# Designing a minibinder against a Pelagicoccus ACT domain-containing protein

The target was an ACT domain-containing protein from Pelagicoccus.

Target sequence: MNFEVKTQISVAIENTPGAIAELSDTLAAHDVSLNALTISESAHEGKFRFTACDPVAAKRSLEEQGYAVEVDEVLSIRLQDSKGRLAFLTKAFSDSGINIDYMYASVDEEGAGSRLILKVSNIHLATRVLTEIQVAA

Starting binder: MSEEEKEEELRRLFRKAFEILYKELGLEDEEEFERLFEKAWEKYKKKAEEGGYELFLQGGASTTAEFLRRN

Here is the predicted structure of the unmutated complex.
């Protein structure tokens, strides 16, 4: 199974009108280019999560505007490569004691860049498991 | 592309992402799919309207397992 490890940036946003618009304006003003995004929301706080072409520059730009930024490593798996294999992957992670904290799908217009993004509890162990699966196949 | 065309394209991409995640989580109930999709889309659409459809189209449409939790 082909996979990449990508840097994900998470920005805490208030659950108030205009918060997303302000963040969007900041990203546009700094020419931040995204590969994937998701928004998760709790009663008190939302998280705007994304992967970017240049995550170092994106993080810097957001911090300069006063945002609190978290950085995580995530797995990125092409959706074409995941067909019929994700249940097997999920079981392999579970058997190895790896939790999937959350996942999201990112679909682009052409479909070729479409990805399944997984935040896992142990990225290093997860990449070893994925590598072993590729070798056994 | 008009705003209406951007919304329609984002909804199409969002539905694809939702279908993929729904299937990958082992869910098969088609009636429940439609109910959850409409609920998830309404929330996602509001965020896209605020943040701008271009941003959301650039980042790709996405959904999370949180919207698919059991109830």
């Amino acid at each position: 199974m082909n996979f990449e490890v990508k840097t994900q940036i998470s920005v805490a946003i208030e659950n108030t009108p205009g918060a997303i618009a302000e963040l969007s304006d900041t990203l546009a003003a700094h020419d931040v280019s995204l590969n994937a995004l998701t928004i998760s929301e709790s009663a008190h706080e939302g998280k705007f999560r994304f992967t970017a072409c240049d995550p170092v520059a994106a993080k810097r730009s957001l911090e300069e505007q006063g945002y609190a930024v978290e950085v995580d490593e995530v797995l990125s798996i092409r959706l074409q490569d995941s067909k019929g294999r994700l249940a097997f992957l999920t079981k392999a992670f579970s058997d190895s004691g790896i939790n999937i904290d959350y996942m999201y799908a990112s679909v682009d217009e052409e479909g070729a860049g479409s990805r399944l993004i997984l935040k896992v509890s142990n990225i290093h162990l997860a990449t070893r498991v994925l590598t072993e699966i590729q070798v056994a196949a | 592309m008009s705003e209406e065309e951007k919304e329609e394209e984002l909804r199409r991409l969002f539905r694809k992402a939702f279908e993929i995640l729904y299937k990958e989580l082992g869910l098969e109930d088609e009636e429940e799919f439609e109910r959850l999709f409409e609920k998830a889309w309404e929330k996602y659409k509001k965020k896209a309207e605020e943040g701008g459809y271009e941003l959301f189209l650039q980042g790709g449409a996405s959904t999370t397992a949180e919207f698919l939790r059991r109830n």

All structures and binding outcomes here were predicted by computation, not measured.

## Step 1: K47Y, G51A

Following K47Y and G51A, the complex was predicted to be more stable. Y47 traded the lysine's salt bridge with target E41 for a hydrogen bond and still lay against target I20 and I39. A51 added contact with target I20. Better coverage of this hydrophobic patch may explain the gain, and both edits entered the baseline.

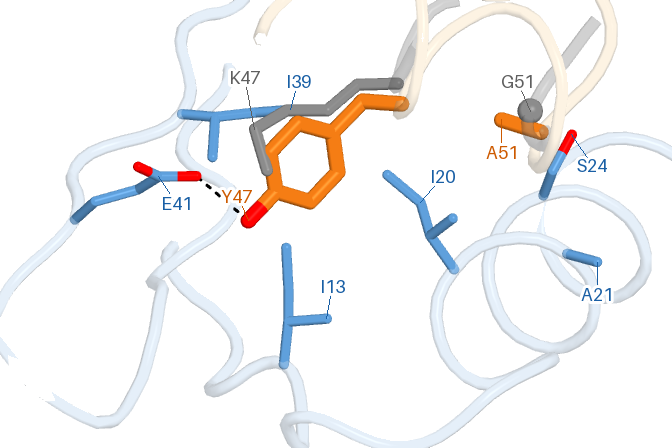
K47Y and G51A near target I20, I39 and E41, with old side chains gray, new ones orange and target residues blue. These views use one predicted model apiece and draw its polar contacts as dashes; the description keeps to bonds found in a majority of the models.

## Step 2: T64I, E66F

Introduced into the baseline, T64I and E66F produced a large loss in predicted binding. Binder position 64 moved from target T38 to S40, and F66 reached target Y102. Binder Q58 and R70 lost hydrogen bonds to the target backbone, which the new packing apparently could not offset.

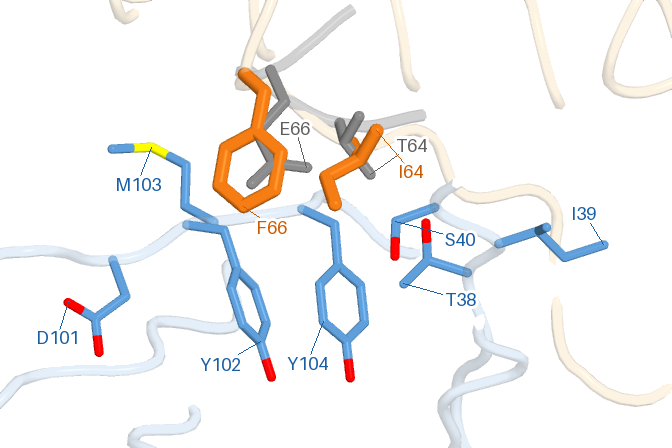
T64I and E66F near target T38, S40 and Y102.

## Step 3: K6L, E24R

Carrying K6L and E24R, the binder was predicted to bind worse than the baseline. Binder position 6 had no lasting contact before or after. Whereas E24 had rested on target L86, R24 met target V32 and L34 in a different binding orientation.

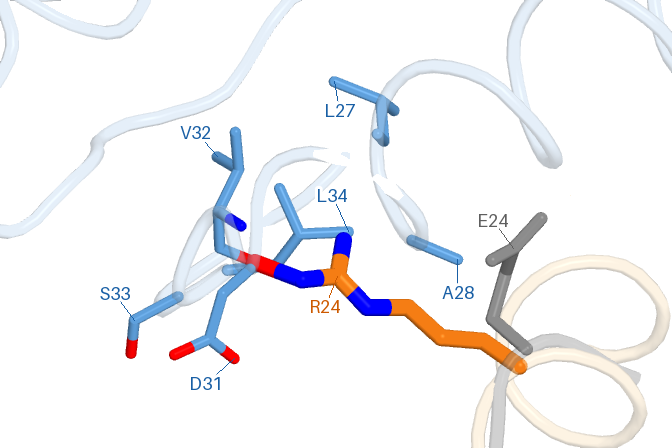
E24R near target V32 and L34, with the old binder superimposed on the new pose.

## Step 4: E50S, T63N

Following E50S and T63N, the modelled complex was less stable. Binder position 50 shifted from target I20 to P17, and N63 lacked the threonine's backbone hydrogen bond with target A105. Asparagine favors strands less than threonine does, which may have loosened the pairing.

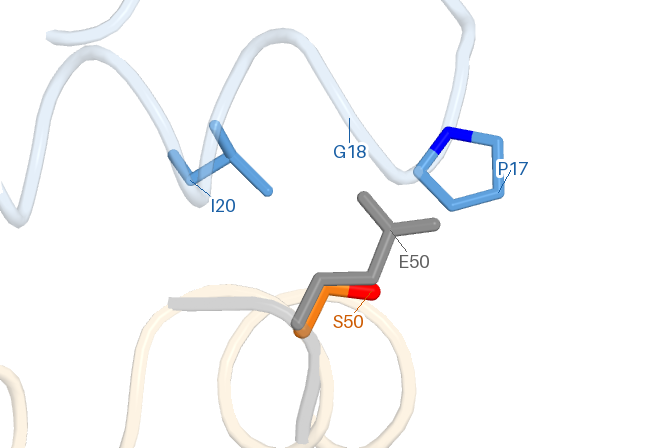
E50S near target P17, G18 and I20.

## Step 5: E24F, T63I, T64S, A65P

Together, E24F, T63I, T64S and A65P produced a loss in predicted binding. The binder docked differently: position 24 left target L86 for I20 and S24, and position 63 paired with target L37 instead of A105. This rearrangement obscured the effect of any single edit.

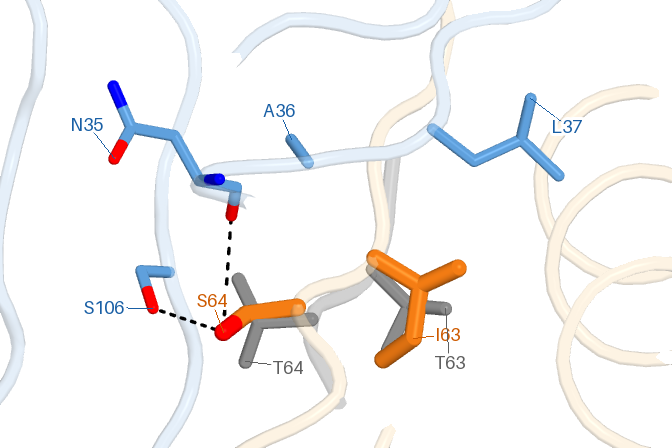
T63I and T64S near target N35, L37 and S106, with the old binder superimposed on the new pose.

## Step 6: K23S, T64S, A65P

With K23S, T64S and A65P, the binder was expected to bind worse than the baseline. Binder position 23 stayed out of contact, while position 64 moved from target T38 to Y104. P65 touched target M103 without the alanine's backbone hydrogen bond, and binder A17 and Y47 lost packing against target A105 and E41, respectively. No one change stood out as the cause.

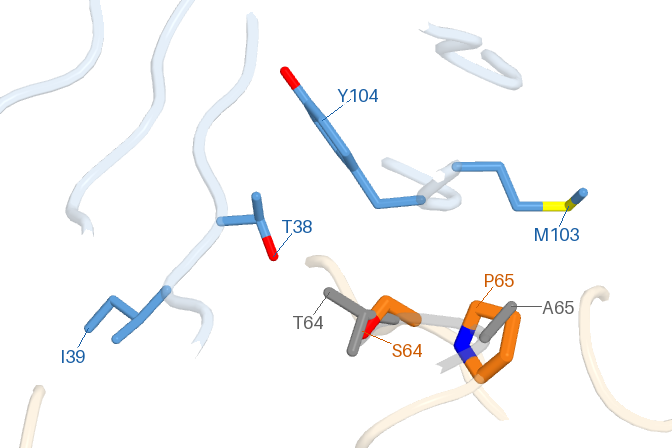
T64S and A65P near target T38, M103 and Y104.

## Step 7: Y44F, Q58M

Following Y44F and Q58M, the computed complex was far less stable. F44 lost the tyrosine's contact with target L37. Binder Q58 had donated a hydrogen bond to the backbone of target L34, which a methionine side chain cannot do, and M58 only grazed that loop. Either loss could have mattered.

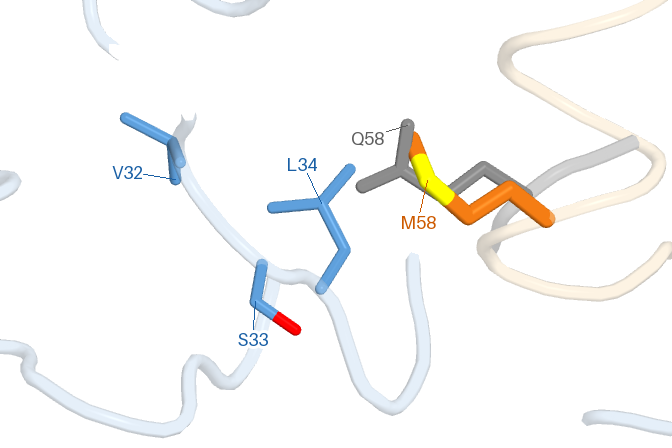
Q58M near target V32, S33 and L34.

## Step 8: A17M, A51V, T64H, E66Y

Added to the baseline, A17M, A51V, T64H and E66Y caused a large drop in predicted binding. The binder could not be placed reliably, so its new contacts were unknown. Binder A17 and A51 had sat against target A105 and I20, respectively, where larger side chains may not have fitted.

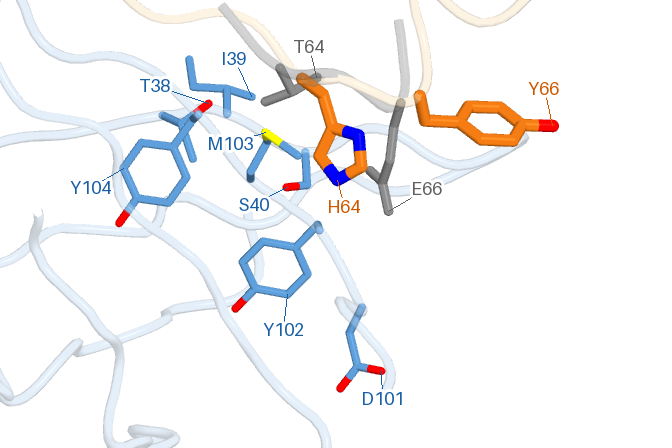
T64H and E66Y near target T38 and Y102, with the variant superimposed on the baseline's pose.

## Step 9: E50L, A61F, T64H

Carrying E50L, A61F and T64H, the binder was predicted to bind far worse. L50 touched target P17 as well as I20, and position 64 left target T38 for Y102. F61 leaned on target V107 but lacked the alanine's backbone hydrogen bond to it, suggesting that packing was a poor substitute for strand pairing there.

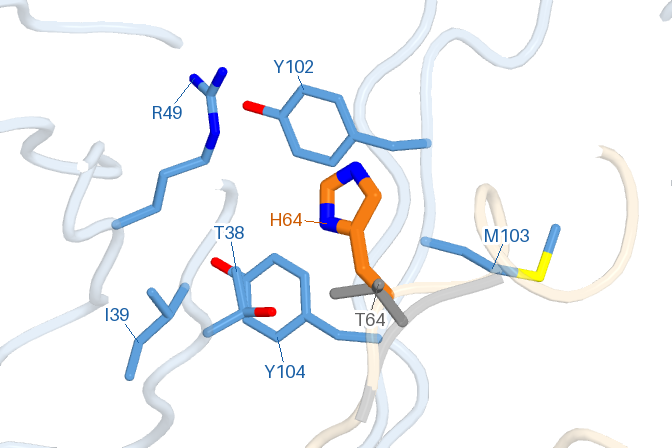
T64H near target T38, Y102 and Y104.

## Step 10: E50S, L55Q, F56Y

After E50S, L55Q and F56Y, the modelled complex was much less stable, and no dependable arrangement emerged. Binder L55 and F56 had covered a hydrophobic surface including target L27, L34, L37 and F48, while E50 had touched target I20. Placing polar groups on that surface was plausibly costly.

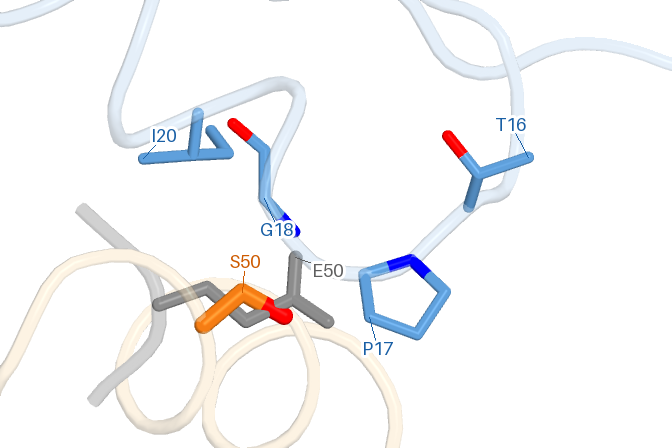
E50S near target P17, G18 and I20.

## Step 11: L21M, G59A, T63V, T64S

Introduced into the baseline, L21M, G59A, T63V and T64S produced a gain in predicted binding. A59 gave up the glycine's hydrogen bond to target S106 and nestled against target L34, A36 and L37, perhaps filling a small hollow. V63, a good strand former, kept the backbone pairing with target A105.

M21 stayed on target Y104 and A105, S64 made little contact, and binder E24 gained hydrogen bonds to the backbone of target R85 and L86. The four edits could not be credited separately, and all were carried forward.

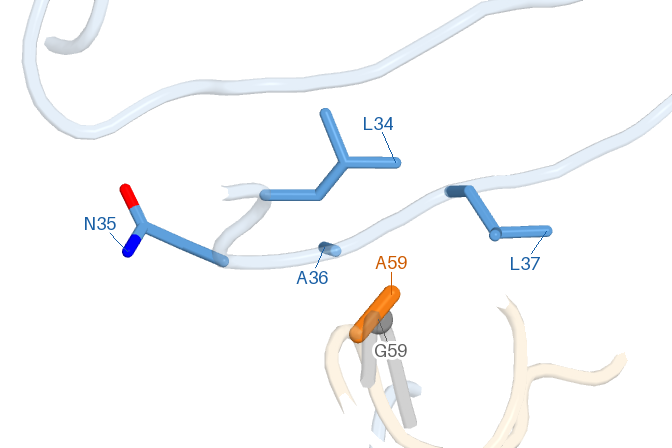
G59A near target L34, A36 and L37.

## Step 12: A17S, L55Y, A59G, E66N

With A17S, L55Y, A59G and E66N, the binder was expected to bind far worse than the new baseline. It adopted another orientation, with Y55 on target I100 and M103, G59 near target T38 and R49, and S17 and N66 scarcely engaged. Removing two methyl groups and enlarging position 55 may have spoiled the original fit.

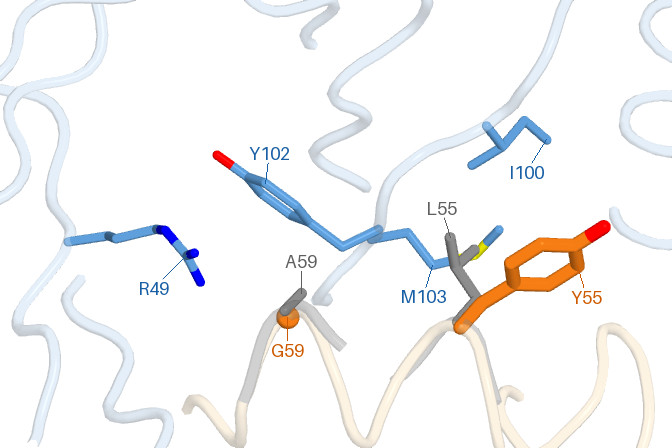
A59G and L55Y near target R49, I100 and M103, with the old binder superimposed on the new pose.

## Step 13: S62V, E66L

Following S62V and E66L, the complex was predicted to be far less stable. V62 touched a broad patch around target L37 and Y104 but had no hydroxyl to bond with the L37 backbone. L66 lost contact with target Y102, and binder Q58 lost its bond to target L34. The missing hydrogen bonds probably outweighed the added packing.

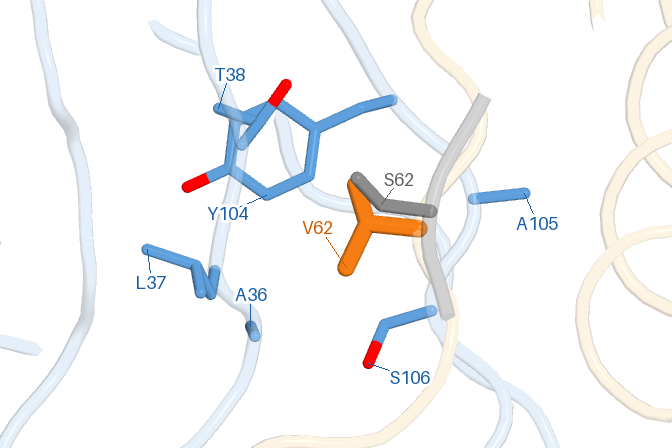
S62V near target L37, T38, Y104 and S106.

## Step 14: E9K, A59L

Added to the baseline, E9K and A59L produced a loss in computed binding. K9 replaced a like-charge pairing with a salt bridge to target E109. However, L59 shifted to target V32, N35 and F48, and binder L55 came off target L27 and L34. Leucine was likely too large for the alanine's site.

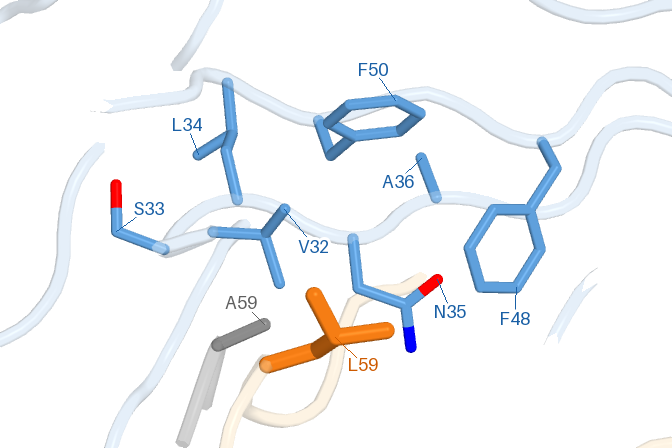
A59L near target V32, N35 and F48.

## Step 15: E24F, A61G, S62L, V63A

Carrying E24F, A61G, S62L and V63A, the binder was predicted to bind much worse. F24 packed around target L86 and M103 but gave up the glutamate's hydrogen bonds. Binder positions 61, 62 and 63 lost their bonds to target V107, L37 and A105, respectively. Glycine and alanine may have destabilized the binder's strand.

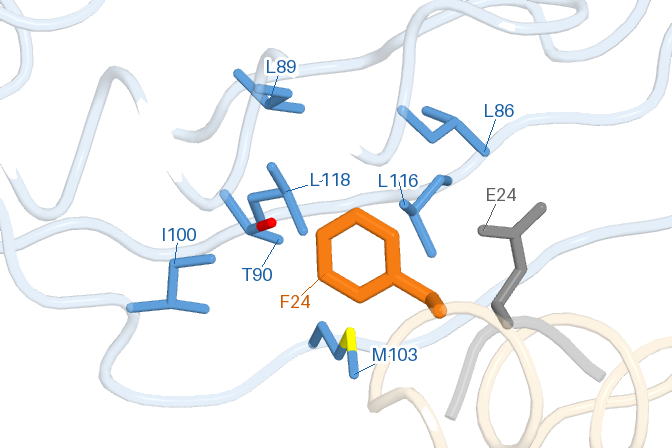
E24F near target L86, I100, M103 and L116.

## Step 16: E9R, K23S, A65P

Following E9R, K23S and A65P, the modelled complex was more stable, and all three edits joined the baseline. R9 formed a salt bridge with target E109, S23 remained off the interface, and P65 kept contact with target M103 without the backbone bond.

Relief of charge repulsion was a plausible cause, and A59L may have masked a similar benefit in step 14. K23S and A65P had been part of a predicted loss in step 6, so their own value remained unclear.

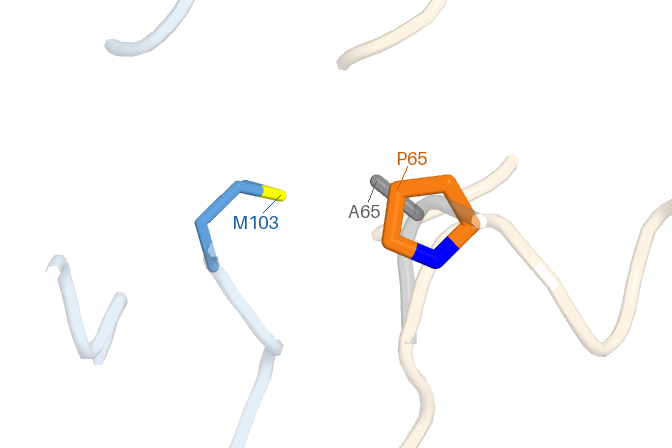
A65P beside target M103.

## Step 17: L55K, E66R

Introduced into the baseline, L55K and E66R produced a loss in predicted binding. K55 kept contact with target L34 but not S24 or L37, and binder Q58 lost its hydrogen bond to target L34. Position 66 exchanged contact with target S40 for a bond to the target E41 backbone. That apparently did not compensate for a charge on the hydrophobic surface.

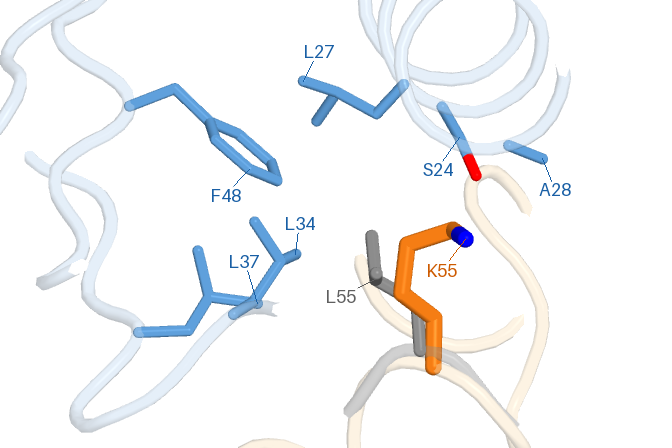
L55K near target S24, L34 and L37.

## Final design

The best design combined the edits of steps 1, 11 and 16. It was predicted to bind far better than the starting binder, and its interface was modelled with confidence.

Final binder: MSEEEKEERLRRLFRKAFEIMYSELGLEDEEEFERLFEKAWEKYKKYAEEAGYELFLQAGASVSPEFLRRN

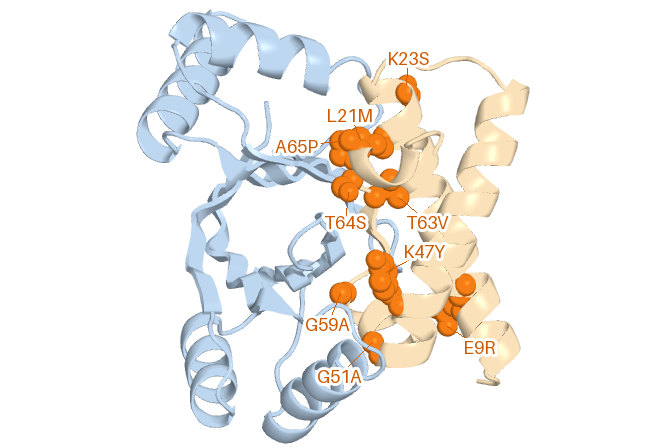
The final complex, with the target pale blue, the binder pale orange and side chains that differ from the start as orange spheres.

## What the predictions favored

Because edits always came in groups, these preferences were inferred. The predictions favored a binder strand pairing through A61 and V63 with target V107 and A105. They also favored polar side chains that bonded to the target backbone: binder S62 to target L37, Q58 to L34, E24 to R85 and L86, and E50 to G18 through A21.

The target's hydrophobic surface around I20, L34 and L37 suited binder Y47, L55 and F56, with small alanines at 51 and 59. Binder A17 and M21 covered the target strand from M103 to V107, and a positive charge at binder position 9 complemented target E109.

The predictions disfavored designs with polar or charged residues at binder position 55, a bulky residue at 59, or hydrophobic replacements at 24, 58 and 62, where side-chain hydrogen bonds appeared to matter more than extra packing.